# Substitutions in a nanobody modeled against a Bundooravirus histone-like protein

The target is a histone-like protein from Bundooravirus, or possibly one domain of it.

Target sequence: MAKYITRQITQTKVEAHIVKMNEDGTMIAEPIEPIVLEGNVSADKAQQKLNQLRKGDSPATVSKVEPTTDYYRMETTKFAELGEKIEAPEKTEQAV

Starting nanobody (the binder), numbered sequentially along the chain: EVQLVESGGGLVQAGGSLRLSCVASGITVREALLAWYRQPPGNERDWVATIFFRYTKYADSVKGRFTVSRDNAKNTLYLQMNSLEPEDTATYYCWDSENNIWGQGTLVTVSS

The predicted pose of the binder on its target:
């Protein structure tokens, strides 16, 4: 009989912009393609990571961090497979 | 409708300090690219400082003396001006990038 556990995967979507000065002295913020970081990442940590990833490119300013958590039902003998995505459990449980 | 209303200008002696305020409506200051500009008497409008989330940038002439900041709960942008010089005399305007909206301005006069 197969046994199951619940695996929790948390990721953080990071939105950012490049601030540019126009020829007339005004400024705009242009969005860049969002990145996804592993875990629940604060805006401060996301900014540090973004600076590292963009070394050599125009600096970008973090404008939003959006953590999401997904849950998967995994069969214990298939460790490399995430299995079926499930709804968030109401309480902490382990699949049986 | 976006509106920006500056206040806090006045007469101050050189070396003094003032804090300007810009109360916004129709936008959320937390998410906006906002800037301060100034227009000295008889001259063109010059950029002073910009704020966007963690990003701040200053004109070379005001670096180390001026600080831009905001209060998201009051939806208000600030410019703290320290070590004022007569050359800082100008009408100061706040500006919203997305809507290209200017406030009415607040006059700062720095006497020697």
């Amino acid at each position: 009989m197969a046994k199951y556990i619940t695996r929790q995967i948390t990721q953080t979507k990071v939105e950012a912009h490049i601030v540019k000065m126009n020829e007339d002295g005004t400024m705009i913020a242009e969005p860049i393609e969002p990145i996804v970081l592993e875990g629940n990442v604060s805006a401060d940590k996301a900014q540090q990571k973004l600076n590292q990833l963009r070394k050599g490119d125009s600096p970008a300013t973090v404008s939003k961090v959006e953590p999401t958590t997904d849950y998967y039902r995994m069969e214990t003998t298939k460790f490399a497979e995430l299995g079926e995505k499930i709804e968030a459990p109401e309480k902490t449980e382990q699949a049986v | 409708e976006v509106q920006l209303v500056e206040s806090g200008g006045g007469l101050v002696q050189a070396g003094g300090s003032l804090r300007l305020s810009c109360v916004a409506s129709g936008i959320t200051v937390r998410e906006a690219l906002l800037a301060w500009y100034r227009q000295p008497p008889g001259n063109e409008r010059d950029w002073v400082a910009t704020i966007f989330f963690r990003y701040t940038k200053y004109a070379d002439s005001v670096k180390g003396r001026f600080t831009v900041s905001r209060d998201n709960a009051k939806n208000t942008l600030y410019l703290q001006m320290n070590s004022l010089e007569p050359e800082d005399t100008a009408t100061y305007y706040c500006w919203d990038s997305e809507n290209n909206i200017w406030g009415q301005g607040t006059l700062v006069t720095v006497s020697s």

All structures here are computed, and every effect on binding is a prediction drawn from them, not a measurement.

Variant 1. Under F53Y, the interface with the target is predicted to become stronger. This CDR2 residue rests against S63 on a target strand both before and after the substitution. Tyrosine keeps the ring and adds a hydroxyl that may suit a polar neighbor, but no new contact accounts for the gain. The variant becomes the parent sequence.

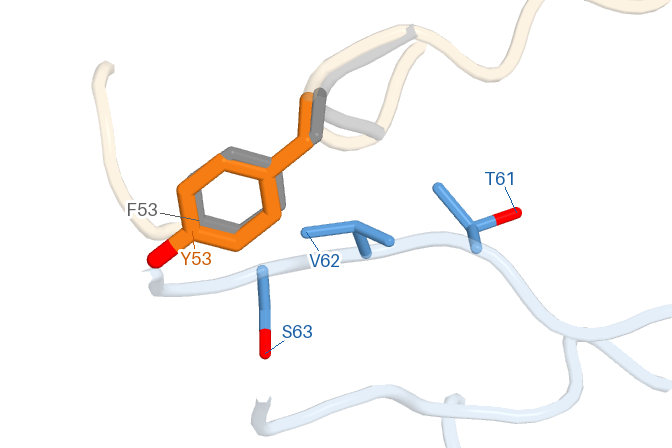
F53Y near target T61, V62 and S63, with the old side chain in gray, the new one in orange and target residues in blue. Throughout, dashed lines are the polar contacts of just the one model drawn; the text counts only contacts that most of the models share.

Variant 2. The substitution is F52V, and the predicted hold on the target is far looser. In the parent sequence, F52 of CDR2 covers target H17, V19 and A29, whereas the variant has no reliable docked position. Valine is probably too short to span this largely nonpolar patch, and F52 stays.

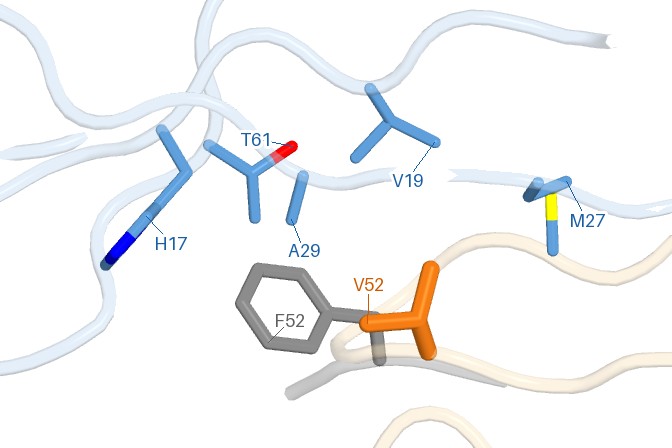
F52V beside target H17, V19, M27, A29 and T61.

Variant 3. Given L33W, predicted binding drops sharply. L33, in CDR1, nestles among target V19, M27, I28 and A29. With tryptophan the complex cannot be modeled with confidence, perhaps because the large indole crowds this hydrophobic site. Leucine is retained.

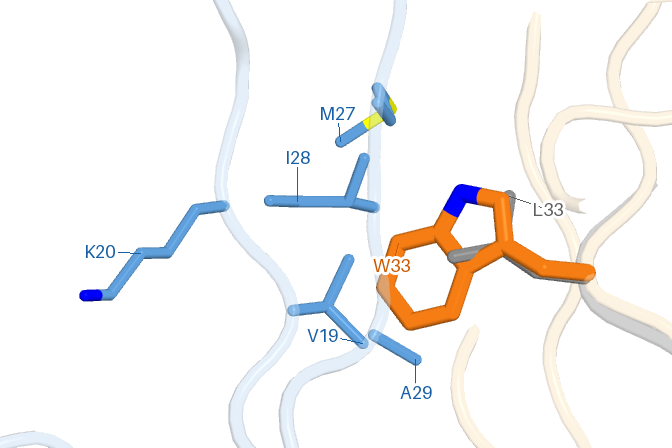
L33W overlaid on the parent pose, with target V19, M27, I28 and A29.

Variant 4. Under L33K, T50I and R54N, the interface is expected to become much weaker. Lysine brings a charge into the nonpolar site of L33, isoleucine replaces a CDR2 threonine that touches target M27, and asparagine gives up the salt bridge from CDR2 R54 to D44 on a target helix. Any of these could explain why no clear binding mode remains, and none is kept.

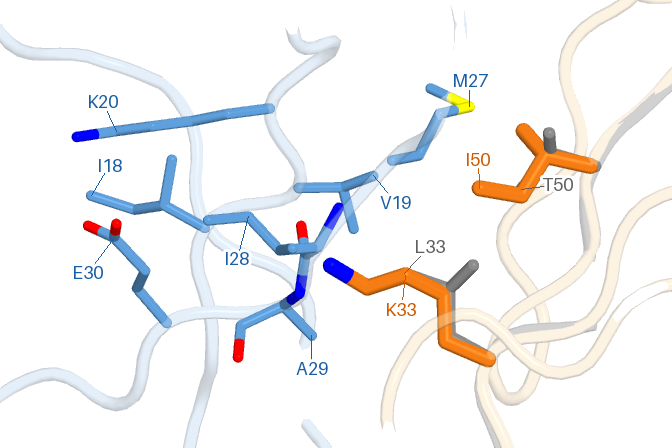
L33K and T50I overlaid on the parent pose, near target V19, M27, I28 and A29.

Variant 5. With F52G, R54T and S97A, the modeled hold is far looser. Glycine removes the ring over target H17, V19 and A29, and threonine cannot form the salt bridge to target D44. Alanine lacks the hydroxyl with which S97, in CDR3, can hydrogen-bond to the backbone of target M27. The binder's placement becomes uncertain, and the parent sequence stands.

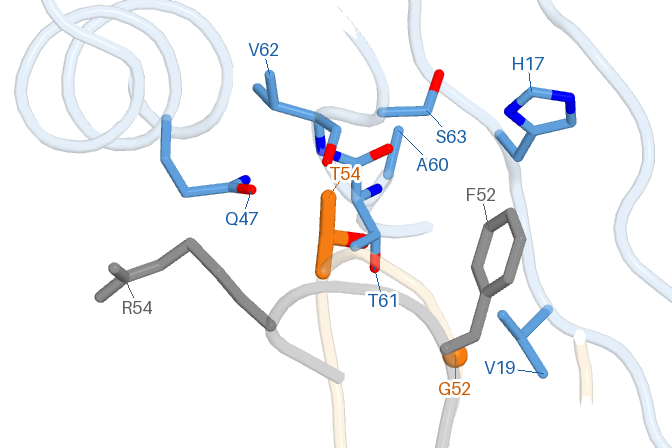
R54T and F52G overlaid on the parent pose, near target H17, V19, Q47 and T61.

Variant 6. Given L33M, R54H and Y55M, computed binding falls steeply. Methionine keeps position 33 hydrophobic but is more flexible, while histidine is shorter than arginine and mostly uncharged, a poor ionic partner for target D44. The CDR2 ring of Y55, which lies against target V19 and T61, is also lost. No dependable complex emerges, and the set is discarded.

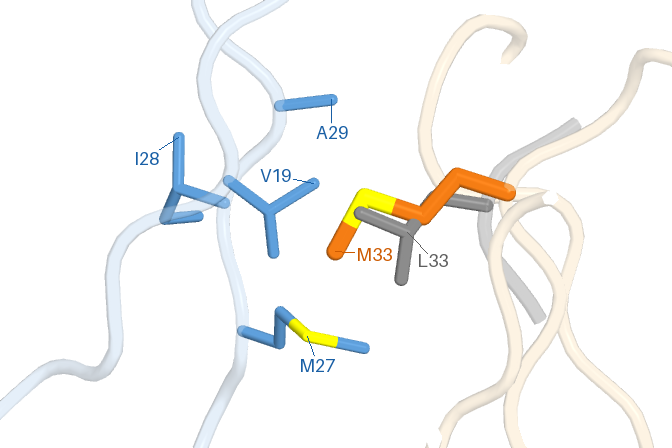
L33M among target V19, M27, I28 and A29.

Variant 7. Under L33S, T50Y and R54W, the predicted interface becomes much weaker, with no settled orientation. Serine likely leaves the hydrophobic site around target V19 and I28 underfilled, tyrosine adds bulk beside target M27, and tryptophan removes the charge facing target D44. These effects cannot be separated, and the parent sequence is unchanged.

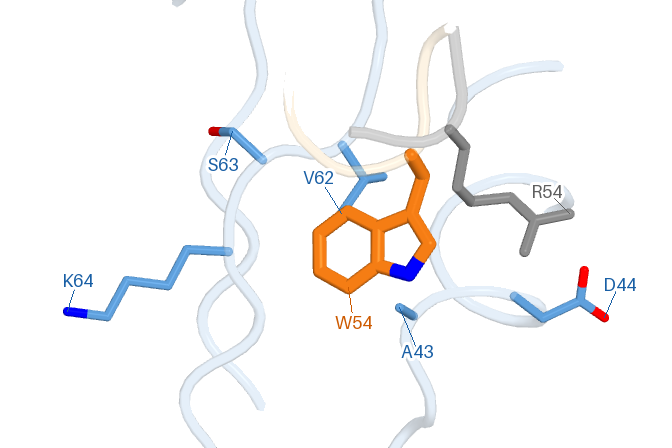
R54W near target A43, D44, V62 and S63.

Variant 8. The substitutions are Y53S, R54Q and Y55H, and the expected hold is far looser. They shrink the side chains that meet target S63, V19 and T61 and neutralize the partner of target D44. The model no longer places the binder convincingly, possibly because this stretch of CDR2 offers too little contact surface. None is carried forward.

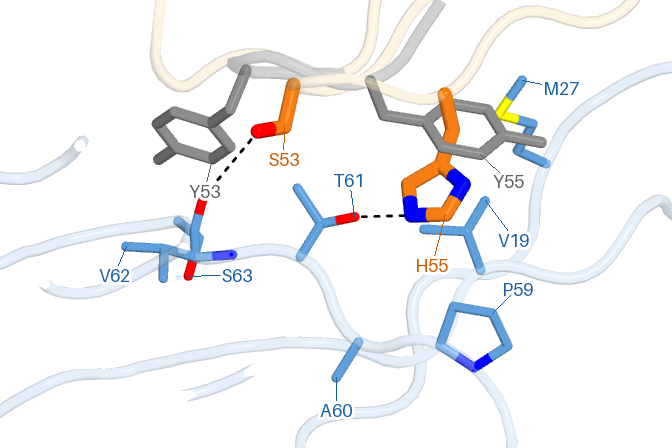
Y55H and Y53S near target V19, T61, V62 and S63.

Variant 9. Given F52Y, predicted binding drops sharply. Only a hydroxyl is added to the ring that covers target H17, V19 and A29, yet the docking becomes unreliable. The hydroxyl may be hard to accommodate with the loop as it sits in this parent sequence, though the contacts do not establish that. F52 remains.

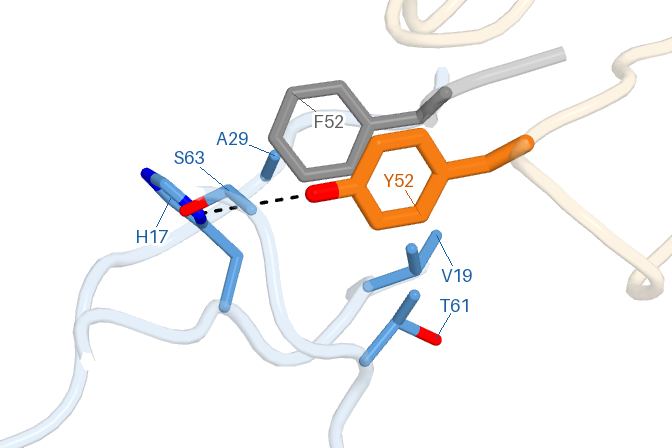
F52Y beside target H17, V19, A29, T61 and S63.

Variant 10. Under L33F, F52M and W95S, the interface is predicted to become weaker. Binder F33 keeps the same partners as leucine, while M52 retains target H17 but trades V19 and A29 for T61 and S63. In CDR3, S95 loses the contact that tryptophan makes with target T26 and M27. Elsewhere, framework Y37 shifts from target G25 to T26 and the M27 backbone, binder Y53 reaches target A43, and binder T50 leaves target M27. The rearrangement apparently fails to repay the lost hydrophobic contact, and it is not adopted.

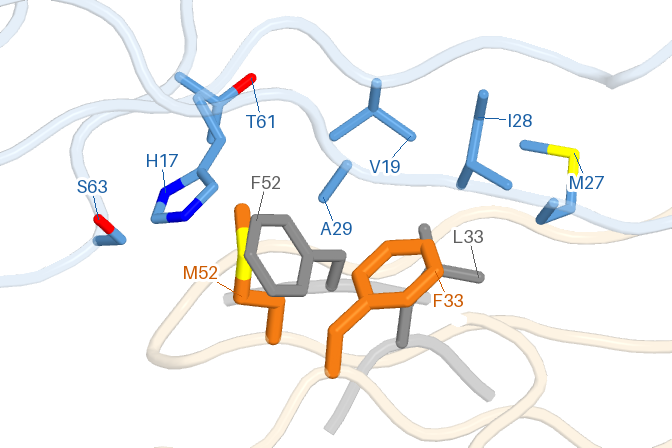
L33F and F52M with target H17, V19, M27, I28, A29, T61 and S63.

Variant 11. With Y53P, R54F and Y55F, the computed hold is far looser. Proline removes the ring next to target S63 and constrains the CDR2 backbone. The phenylalanines take away the charge facing target D44 and the hydroxyl of the ring on target V19 and T61. Without a trustworthy complex the cause stays open, and the parent sequence is kept.

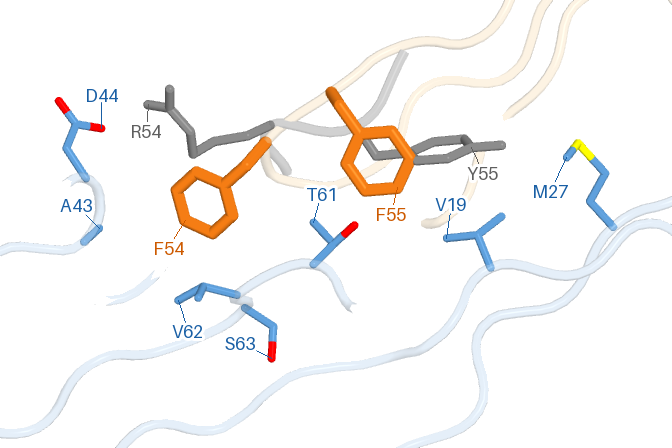
Y55F and R54F overlaid on the parent pose, near target V19, A43, D44 and T61.

Variant 12. Given L33M, F52Y and R54P, modeled binding falls steeply and the binder has no well-defined position. The first two alter side chains that share target V19 and A29, while proline removes the salt bridge to target D44 and a backbone amide hydrogen. F52Y alone is already unfavorable in this parent sequence, so little can be concluded about the others. All are dropped.

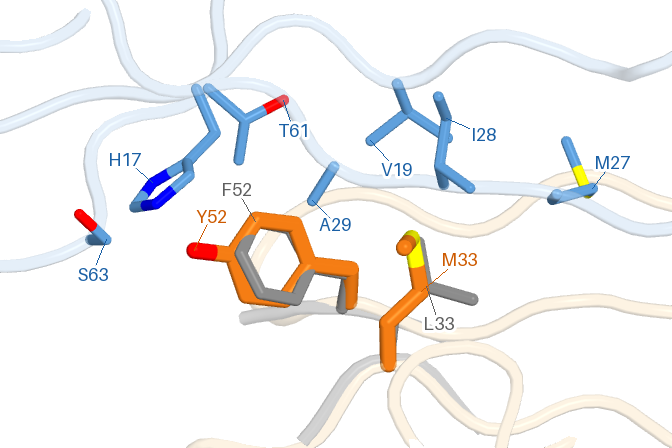
F52Y and L33M overlaid on the parent pose, with target H17, V19, M27, I28 and A29.

Variant 13. Under L33F, the interface is expected to become much weaker. The leucine contacts with target V19, M27, I28 and A29 give way to an unresolved binding mode. Since phenylalanine does occupy this site in variant 10, the ring may fit only when nearby binder residues are smaller. L33 stays.

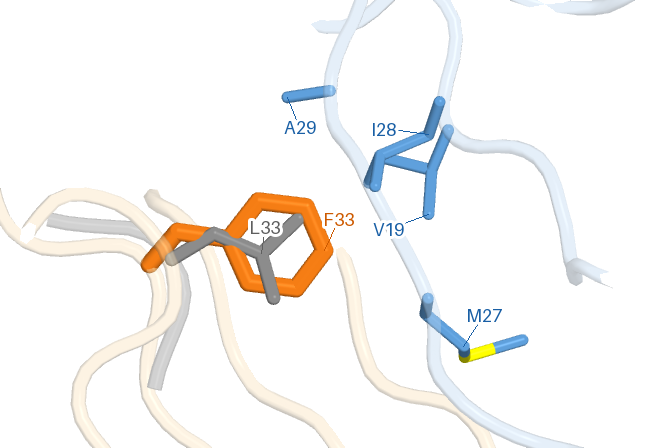
L33F among target V19, M27, I28 and A29.

Variant 14. The substitutions are Y53F, R54A and Y55I, and the predicted hold is far looser. The first undoes the gain of variant 1 beside target S63, the second removes the salt bridge to target D44, and the third replaces the flat ring on target V19 and T61 with a branched chain. The losses plausibly add up, leaving no credible docking. The parent sequence stands.

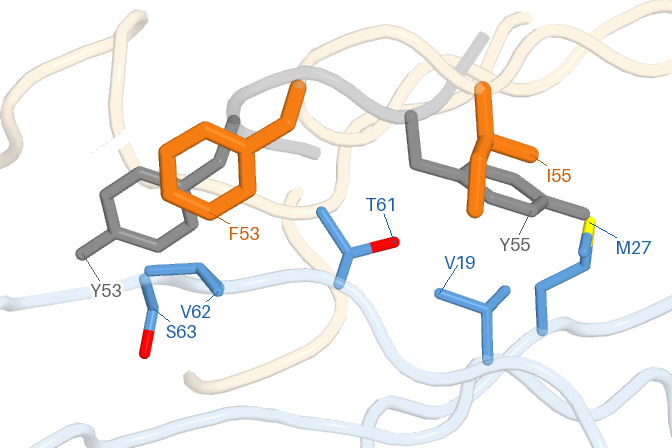
Y53F and Y55I near target V19, T61, V62 and S63.

Variant 15. Given F52L, R54W and S97P, computed binding drops sharply. Leucine offers less surface to target H17, V19 and A29, tryptophan cannot pair ionically with target D44, and proline cannot donate a hydrogen bond to the target M27 backbone. The modeled complex is too uncertain to show which matters most, and none is retained.

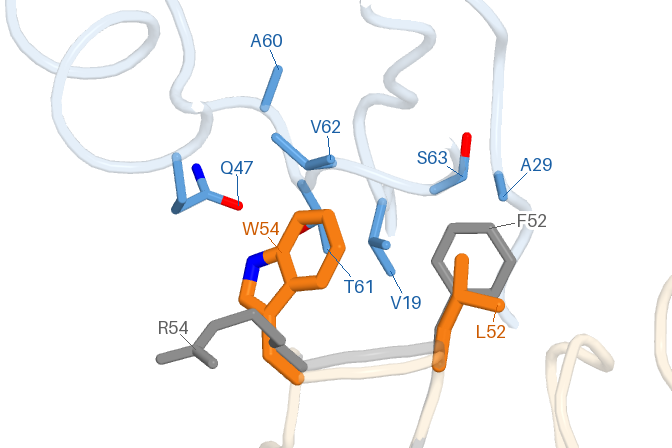
F52L and R54W overlaid on the parent pose, near target V19, A29, Q47 and T61.

Variant 16. Under S97K, the predicted interface becomes much weaker, and the binder cannot be placed reliably. Serine hydrogen-bonds to the backbone of target M27, and a long, charged lysine probably cannot reproduce that close approach. S97 is kept.

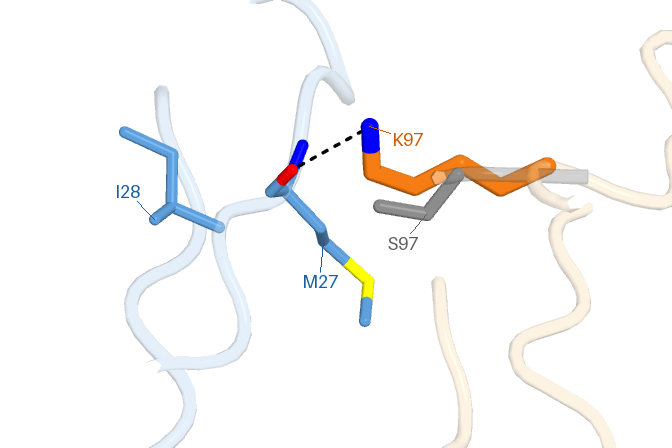
S97K next to target M27 and I28.

Variant 17. With A32S, F52Y and R54Y, the modeled hold is tighter. Position 32, in CDR1, makes no lasting target contact as either residue. Binder Y52 keeps target H17, V19 and A29 and adds T61. Binder Y54 gives up the salt bridge but lies against target A43, D44, Q47 and V62, hydrogen-bonding to both the side chain and backbone of D44. Binder Y52, Y54 and Y55 all gain backbone hydrogen bonds to target T61, and binder Y53 reaches target V62. CDR2 thus appears to settle along the target strand while a ring with a polar tip engages the helix. F52Y is unfavorable alone, so its effect depends on its companions, and no single substitution can be credited. The variant becomes the parent sequence.

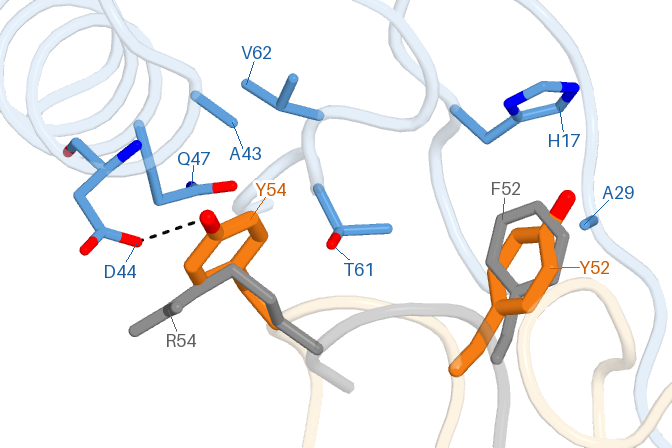
R54Y and F52Y with target H17, A29, A43, D44, Q47, T61 and V62.

Variant 18. Given T28D, Y58S and E98K, predicted binding rises. These binder positions, in CDR1, CDR2 and CDR3 respectively, make no persistent target contact before or after, so contacts do not explain the gain. An indirect effect on loop shape or charge distribution is possible. All three enter the parent sequence.

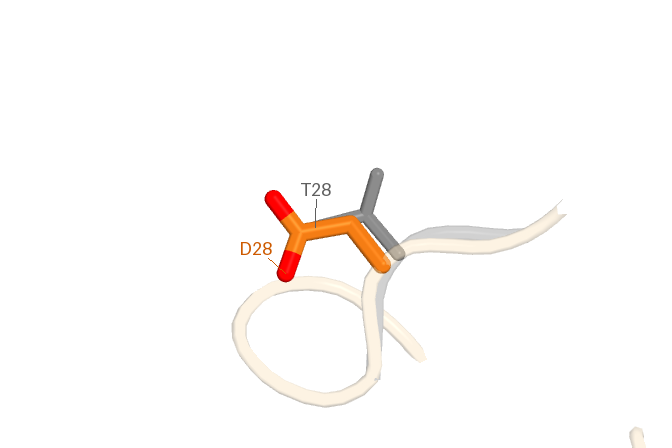
T28D, with no target residue close enough to be drawn.

Variant 19. Under Y53A, Y54F and Y55F, the interface is expected to become much weaker. Alanine removes the ring now lying along target T61, V62 and S63. Binder F54 lacks the hydroxyl available for hydrogen bonding to target D44, and F55 lacks that of the ring on target V19 and T61. No convincing complex remains, although the loss cannot be assigned to one substitution. The set is rejected.

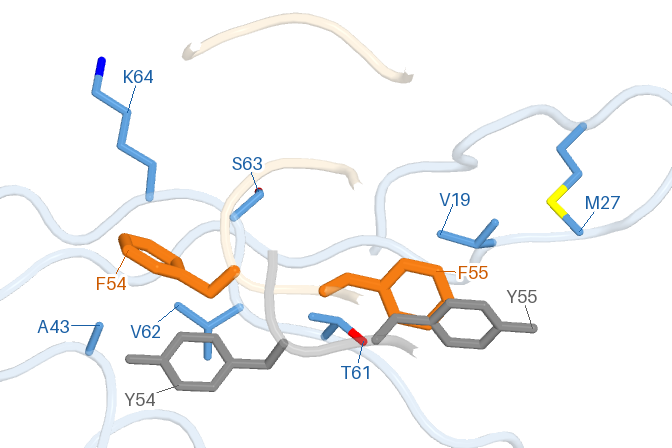
Y54F and Y55F near target V19, A43, T61, V62 and S63.

The best design is variant 18, which carries T28D, A32S, F52Y, F53Y, R54Y, Y58S and E98K. It is predicted to bind far better than the starting nanobody, with moderate confidence in the modeled interface.

Final sequence: EVQLVESGGGLVQAGGSLRLSCVASGIDVRESLLAWYRQPPGNERDWVATIYYYYTKSADSVKGRFTVSRDNAKNTLYLQMNSLEPEDTATYYCWDSKNNIWGQGTLVTVSS

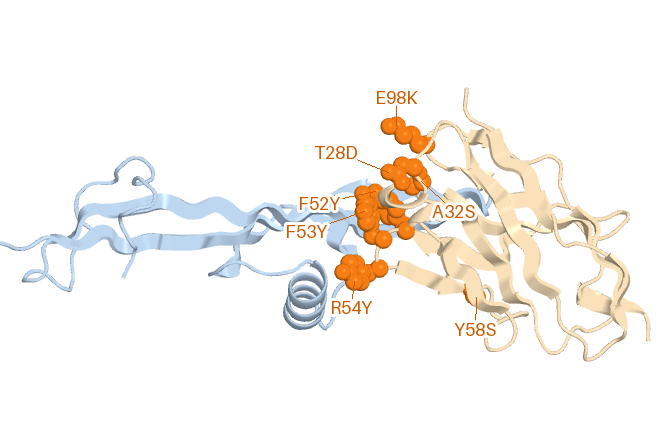
The final complex, with the target in pale blue, the binder in pale orange and side chains that differ from the start as orange spheres.

For this target, the predictions favor hydrophobic coverage of the strand surface around V19, M27, I28 and A29. Binder position 33 does best as leucine, with aromatic replacements unfavorable on their own. Binder W47, T50 and W95 surround target M27, while binder Y37 and the small, polar S97 hydrogen-bond to the target backbone at G25 and M27. Y37 and W47 are never varied, so their importance is inferred from contacts only.

In CDR2, the predictions favor tyrosines at positions 52 to 55, covering target H17, V19 and T61 to S63, with backbone hydrogen bonds to T61. At position 54, tyrosine meets target D44 and its helix without needing a salt bridge, but it is supported only as a set with Y52 and S32. The models argue against a small side chain at 52, introducing Y52 alone, lysine at 97, and stripping rings and hydrogen-bonding groups from positions 53 to 55 together.